# Designing a minibinder against CheX

The target was the chemotaxis protein CheX from Spirochaetota.

Target sequence: MKAAHINPFLNSTLKLMENMIGRMPMPGQKSLLQNFHSHRWDVSGIIGVTGNAEGIIAIRMTKNMVEKLLAASGVFFSDVDEFNELTNSMIGEIANVIAGNALSDISQYNLNITVPIVIQGKDHTIAWPHNNPVIVIPFSSAFGPFEVCVSLKENLVRSFA

Starting binder sequence: MRRRRREEENRKRVRAILKLIFFLIETAISIAKKGSSEIVKNQLYYFIKFIPLLIKKIIKLKQ

The predicted pose of the binder on its target:
Amino acid sequence: MKAAHINPFLNSTLKLMENMIGRMPMPGQKSLLQNFHSHRWDVSGIIGVTGNAEGIIAIRMTKNMVEKLLAASGVFFSDVDEFNELTNSMIGEIANVIAGNALSDISQYNLNITVPIVIQGKDHTIAWPHNNPVIVIPFSSAFGPFEVCVSLKENLVRSFA
Amino acid sequence: MRRRRREEENRKRVRAILKLIFFLIETAISIAKKGSSEIVKNQLYYFIKFIPLLIKKIIKLKQ
């Protein structure tokens, strides 16, 4: 996947998370996903992409970071059910903003996105595309680590005339 | 005195929630100007789901 297709996701993430955290997160070195261990991450927001490119975009973070994001937004919860509802809504919206801004900036493609799926639980798994690499953009932030994963494959039919 | 401090804390929380709501609205408008109809529809789906939860929190803080 070309760097031009990754940078929109990096930039969208930086802009969104600076606004939500109040400080710019620090991106780390991009890598290829090699191990599908989900022990580190408690929450994933996942968006499918279809059209002239296909694949999956994900944001992953810890429960502690979600709690801090809610608190910074002035939003409290009283029990686990309310936390799960708020997490689903907030992480879904975060995923939508990252993907929406990034994919809109990749204007040479006709792309569609799915409704985000939010998964909670330490042992959750993500069904990654088996025929395309997953690029991981790790971040450190004042609220803890998080990462954005991008796996997009260009459909070779009429990609550019 | 206790009442003043609690009211000040609640005003801070309301301002934070309002800031988030305005940011989400601005982001939705920006994406709508340049995004496909499917991207806009997906933004509206979560906007409709999340914003009411935020409004409920504001109402509770004013009670």

All structures and binding effects described here were computed, and only experiments could confirm them.

## Round 1: F23->H + L24->I

The predicted effect of F23->H + L24->I on binding, judged against the starting sequence, was a reduction. In the binder's first helix, F23 had rested against target L16 and N19, and L24 against target E93. The variant could not be placed reliably on CheX. Either the more polar ring or the beta-branched isoleucine may have fitted poorly, and neither change was kept.

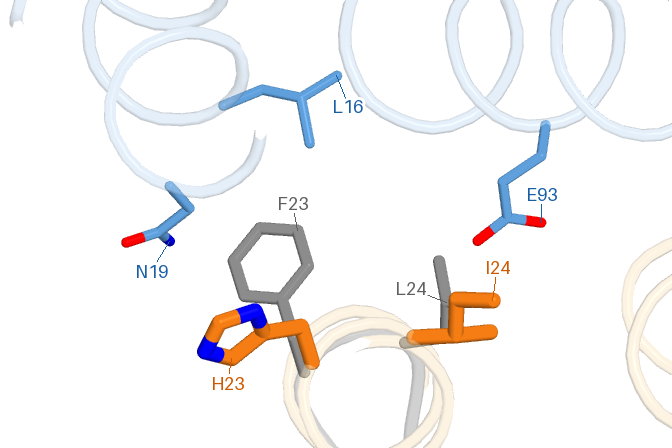
F23->H + L24->I near target L16, N19 and E93, with old side chains gray, new ones orange and target residues blue. The close-ups each come from a single predicted structure, whose polar contacts are dashed; some don't hold up in repeat predictions, and the text doesn't count them.

## Round 2: K49->E + F50->Y

The K49->E + F50->Y changes compromised predicted affinity. In the binder's second helix, K49 had only grazed target S89, whereas F50 had lain against target S89, M90 and E93. No dependable complex emerged, so the charge reversal could not be separated from the added hydroxyl. The parent sequence stayed.

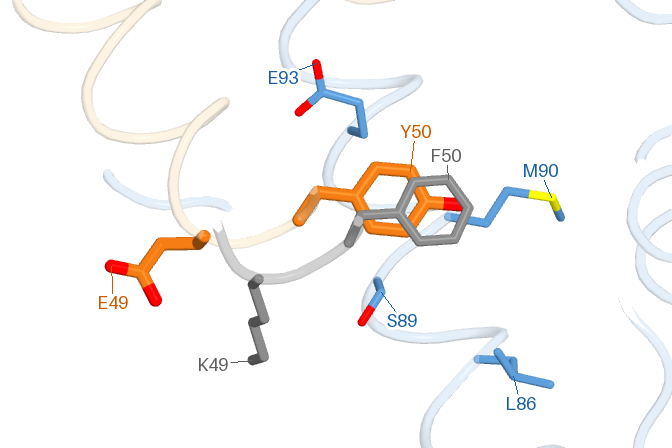
K49->E + F50->Y with target L86, S89, M90 and E93.

## Round 3: E38->L + F50->K

The E38->L + F50->K variant was expected to bind less avidly than the parent sequence. Binder E38 had touched target N112, and binder F50 had covered the patch around target M90. Lysine exchanged that broad aromatic surface for a flexible, charged chain. The variant's position on CheX was uncertain, and both changes were dropped.

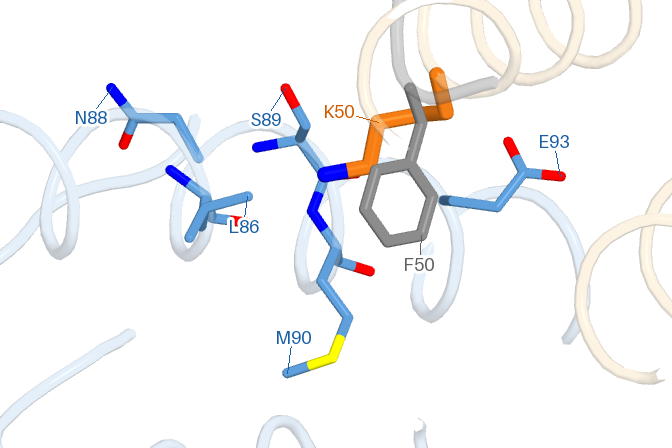
F50->K, with the variant laid onto the earlier design's pose, beside target L86, N88, S89, M90 and E93.

## Round 4: E38->L

With E38->L alone, predicted binding was on par with the parent sequence. Leucine touched target N112 much as glutamate had, and it was not adopted. This tolerance pointed to F50->K as the likely cause of the loss in round 3.

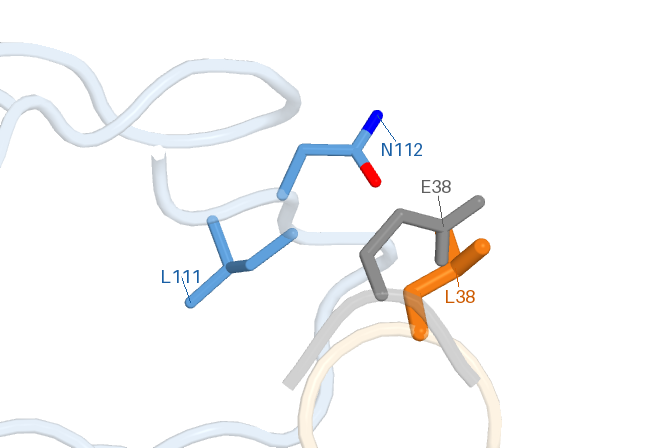
E38->L beside target L111 and N112.

## Round 5: K57->W

Judged against the parent sequence, K57->W reduced computed binding. The binder's lysine had leaned on target V75, hydrogen-bonded to the backbone of target F76 and formed a salt bridge with target E82. Tryptophan gave no reliable bound arrangement, plausibly because its bulky, neutral ring could not replace that charge pairing. K57 was retained.

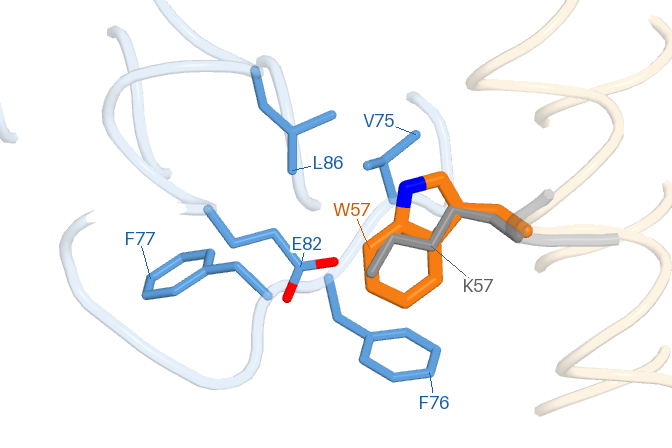
K57->W among target V75, F76, F77, E82 and L86.

## Round 6: R13->T

The R13->T change was predicted to compromise affinity. Binder R13 had reached from the first helix to F76 in a target loop. Threonine may have been too short to do the same, although the variant's placement was too uncertain to show this. The parent sequence stood.

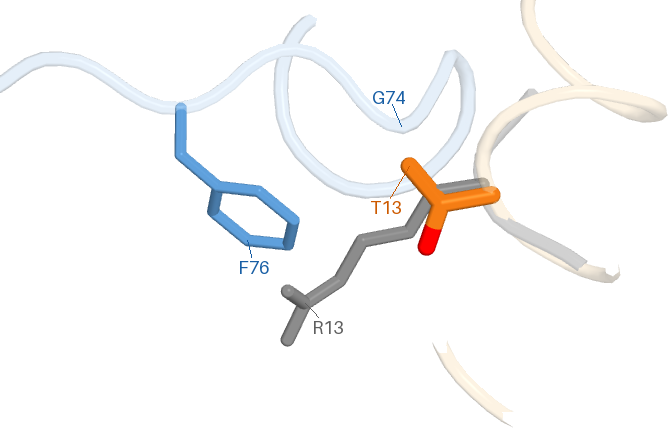
R13->T near target G74 and F76.

## Round 7: A16->L + Q43->I

The A16->L + Q43->I variant was expected to bind more avidly than the parent sequence, and it became the new parent. Binder A16 had only brushed target A72, S73 and G74, while the longer leucine settled against S73 and G74. Binder I43 stayed against target N96 but lacked glutamine's hydrogen bond to that residue's backbone. Elsewhere, target F76 lost its contact with binder R13 and met the side chains of binder K57 and K60.

Added nonpolar surface may have helped at either site, but this round could not apportion the credit.

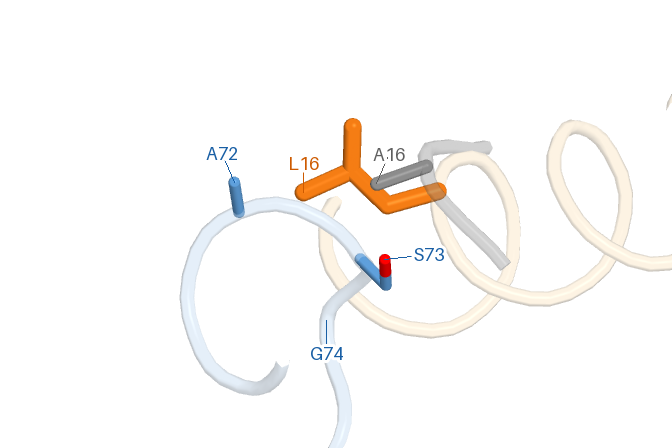
A16->L beside target A72, S73 and G74.

## Round 8: K60->E

For K60->E, modelled binding came out level with the parent sequence. The binder's lysine had lain against target F76, whereas glutamate brought a negative charge close to target E82. Binder I17 also gained contact with target V75. Any repulsion apparently cost little overall, and the change was not carried forward.

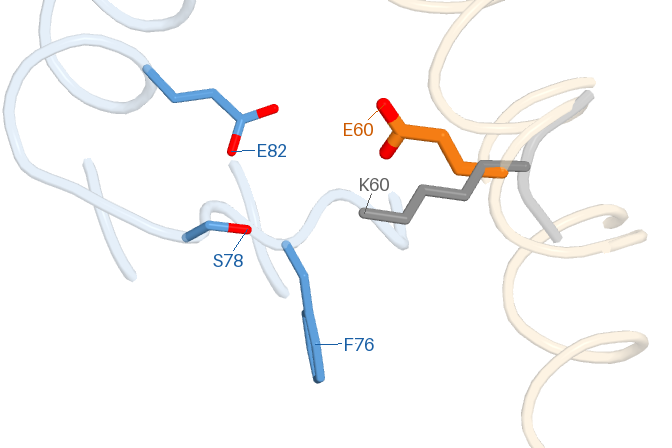
K60->E near target F76, S78 and E82.

## Round 9: A28->H

The computed effect of A28->H, judged against the parent sequence, was an improvement in binding. Alanine at this first-helix position had made no lasting contact. Histidine reached target E93, lying against it and forming a hydrogen bond, so the gain plausibly came from giving that acidic residue a polar partner.

Nearby, binder I39 shifted from target I113 to L111, binder N42 gained a hydrogen bond to target N112, and the backbone hydrogen bond to target N96 passed from binder N42 to I43. The change was kept.

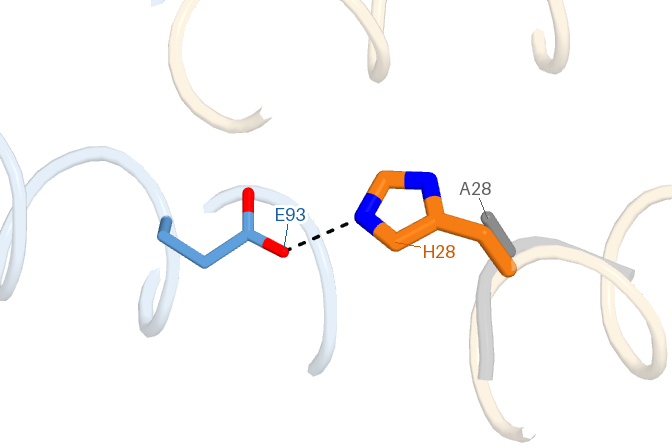
A28->H beside target E93.

## Round 10: G35->A

The G35->A change boosted predicted affinity and joined the parent sequence. In the loop between the binder's helices, glycine and alanine alike only skimmed target S104. Binder E38 and I39 lost their contacts with target N112 and L111, respectively, so the contacts did not explain the gain. Alanine allows fewer backbone conformations than glycine and may have steadied the turn.

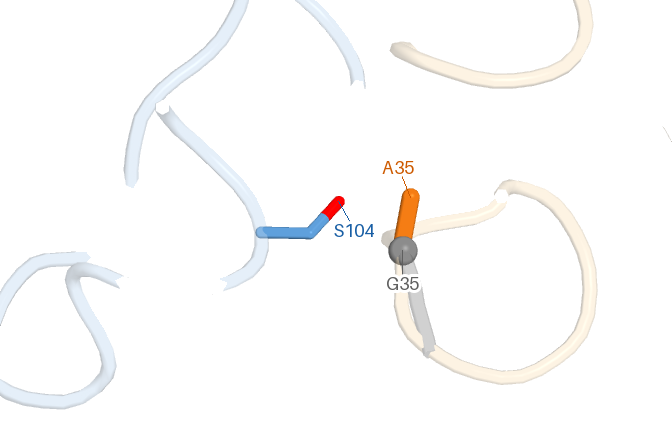
G35->A near target S104.

## Round 11: Y46->W + Q63->N

The Y46->W + Q63->N variant was expected to bind less avidly than the parent sequence and was set aside. Binder Y46, in the second helix, had nestled among target N88, S89, G92, E93 and P116, hydrogen-bonding to the P116 backbone. Tryptophan preserved all of this and also reached target V118. At the binder's end, neither Q63 nor N63 engaged the target steadily.

The contacts left the loss unexplained. A strained fit of the larger ring was plausible, but neither change was tested alone.

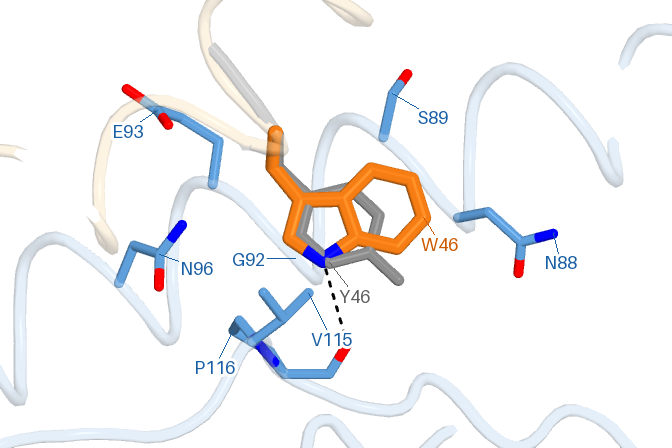
Y46->W among target N88, S89, G92, E93, N96, V115 and P116.

## Round 12: I43->Q

With I43->Q, the binder was predicted to hold more loosely than the parent sequence. The restored glutamine kept isoleucine's contacts with target N96, added a hydrogen bond to that residue's backbone and touched target I113. Binder E38 and I39 regained contact with target N112 and L111, while binder N42 lost its hydrogen bond to N112.

This reversal isolated part of round 7 and supported isoleucine, which stayed. Stripping water from a polar amide may have cost more than the new bond repaid.

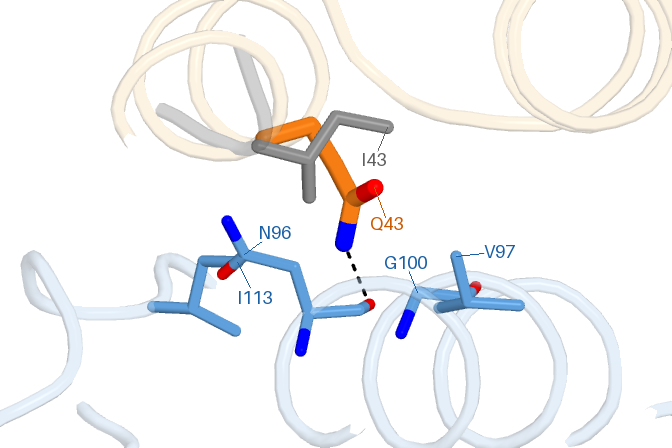
I43->Q with target N96, V97, G100 and I113.

## Round 13: K60->E

Judged against a parent sequence that now carried H28 and A35, the predicted effect of K60->E was again neutral. As before, the binder traded contact with target F76 for a like charge near target E82. Side chains near a helix end often have room to move, which may have softened the repulsion. K60 remained.

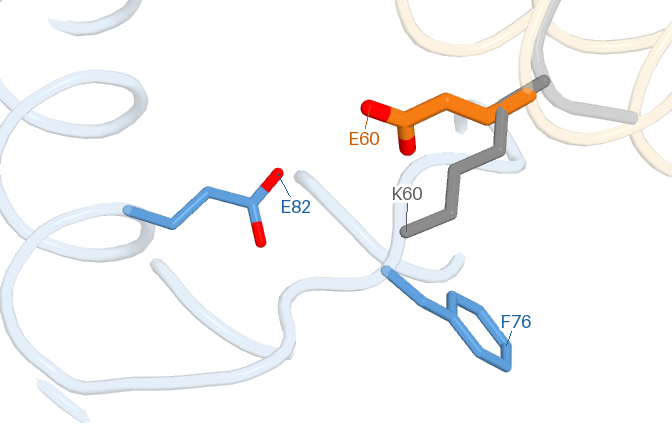
K60->E beside target F76 and E82.

## Round 14: F23->W

The F23->W change severely compromised predicted affinity and was discarded. Like the binder's phenylalanine, tryptophan lay against target L16 and N19, and it added contact with target M20 and a hydrogen bond to N19. These contacts did not account for so large a loss. One possibility was that the fused ring was too bulky to sit comfortably against this target helix.

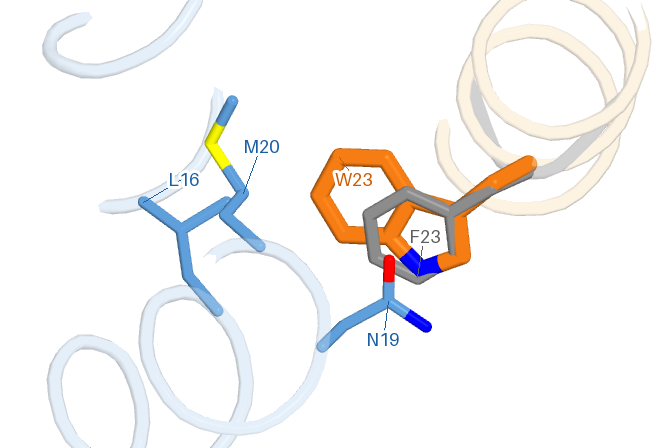
F23->W beside target L16, N19 and M20.

## Round 15: F23->Y

The F23->Y variant was expected to bind about as well as the parent sequence. Tyrosine maintained the contacts with target L16 and N19, and binder E38 regained contact with target N112. Together with round 14, this suggested that the site accepted a six-membered ring with or without a hydroxyl more readily than a wider one. The parent kept F23.

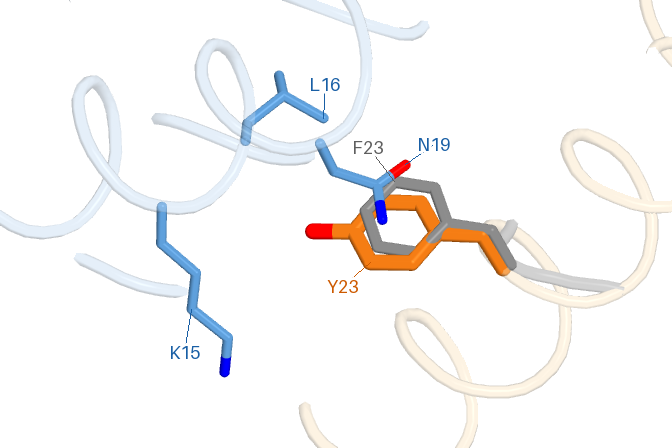
F23->Y near target K15, L16 and N19.

## Round 16: L20->M + K60->E

For L20->M + K60->E, computed binding was on par with the parent sequence. In the binder's first helix, L20 had scarcely reached target M20 and S73, and methionine made fuller contact with both. Binder E60 again gave up target F76 and sat near target E82. Since K60->E alone had been neutral, the methionine apparently added little. Neither change was adopted.

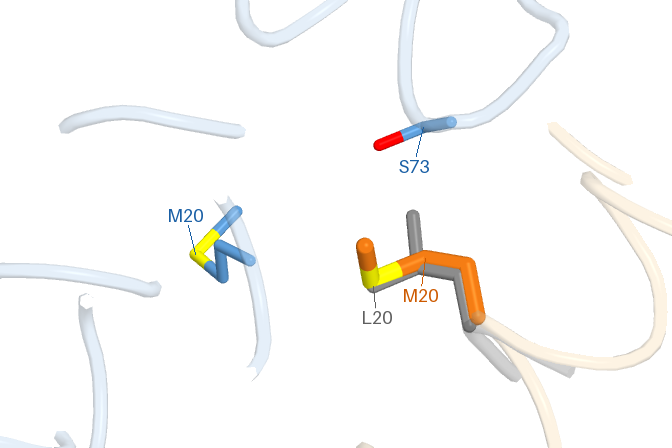
Binder L20->M beside target M20 and S73.

## Round 17: I59->E

The modelled effect of I59->E on binding, relative to the parent sequence, was neutral. Neither residue at this position, late in the binder's second helix, made sustained contact with CheX, which probably explained why a charge was tolerated. A hydrogen bond appeared between binder E38 and target N112 without evident benefit. The parent was unchanged.

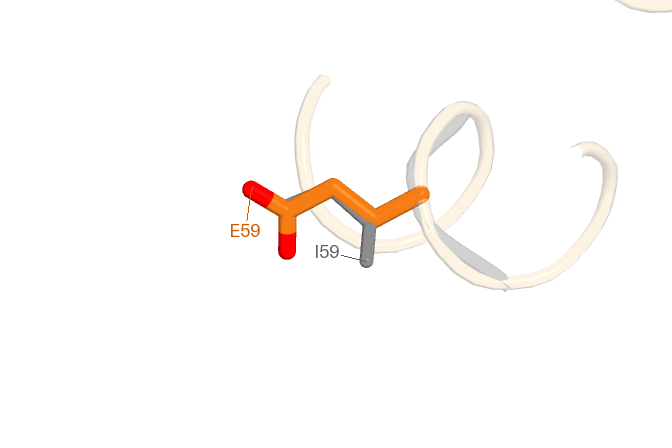
I59->E, with no target residue close enough to be drawn.

## Round 18: L53->R

The L53->R change sharply lowered predicted affinity and was rejected. Binder L53, in the second helix, had rested against target E85 and L86. Arginine still touched L86, formed a salt bridge with E85 and hydrogen-bonded to target S89, so the contacts alone did not explain the loss. A compact nonpolar side chain may have suited this spot better than a long, charged one that had to shed water to fit.

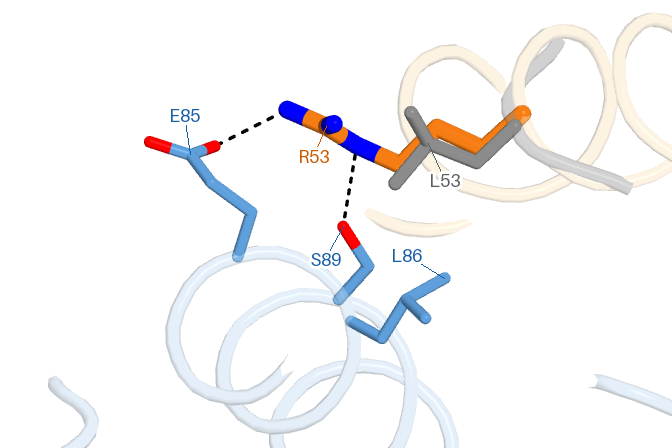
L53->R with target E85, L86 and S89.

## The resulting design

The best design was the parent sequence established in round 10, carrying A16->L + A28->H + G35->A + Q43->I. It was predicted to bind far better than the starting sequence.

Final binder sequence: MRRRRREEENRKRVRLILKLIFFLIETHISIAKKASSEIVKNILYYFIKFIPLLIKKIIKLKQ

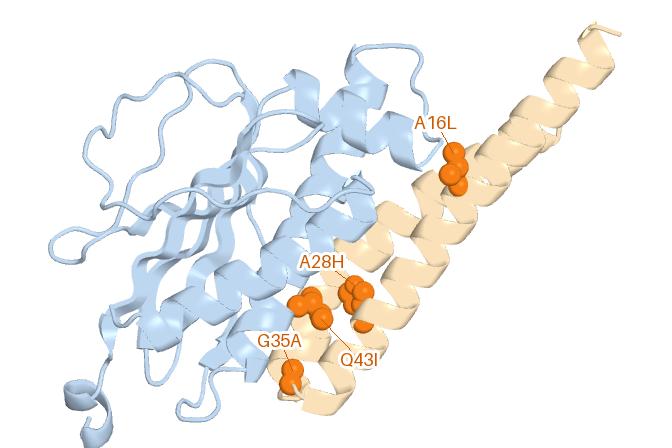
The whole final complex, with the target pale blue, the binder pale orange and side chains that differ from the start shown as orange spheres.

## What the predictions favored for CheX

Both binder helices carried the modelled interface. On the first, the predictions favored phenylalanine or tyrosine at position 23 against target L16 and N19, and a hydrogen-bonding histidine at 28 facing target E93. Binder L16 fitted against target S73 and G74, although its benefit was never isolated. In the connecting loop, alanine was preferred to glycine at 35.

On the second helix, the predictions favored nonpolar isoleucine at 43 against target N96, leucine at 53 against target E85 and L86, and a positive lysine at 57 between target F76 and E82. The binder's aromatic Y46 and F50 covered the target surface around S89 and E93, and every variant that altered either fared worse, though each carried a second change. Binder positions 20, 38, 59 and 60 tolerated the replacements tried.

The predictions argued most strongly against tryptophan at binder position 23 and arginine at 53, and also against tryptophan at 57, glutamine at 43 and, in the starting sequence, threonine at 13. Extra contacts and hydrogen bonds were an unreliable guide: reaching the target from a small, unengaged position improved predicted binding at 28, whereas enlarging side chains that were already well seated did not.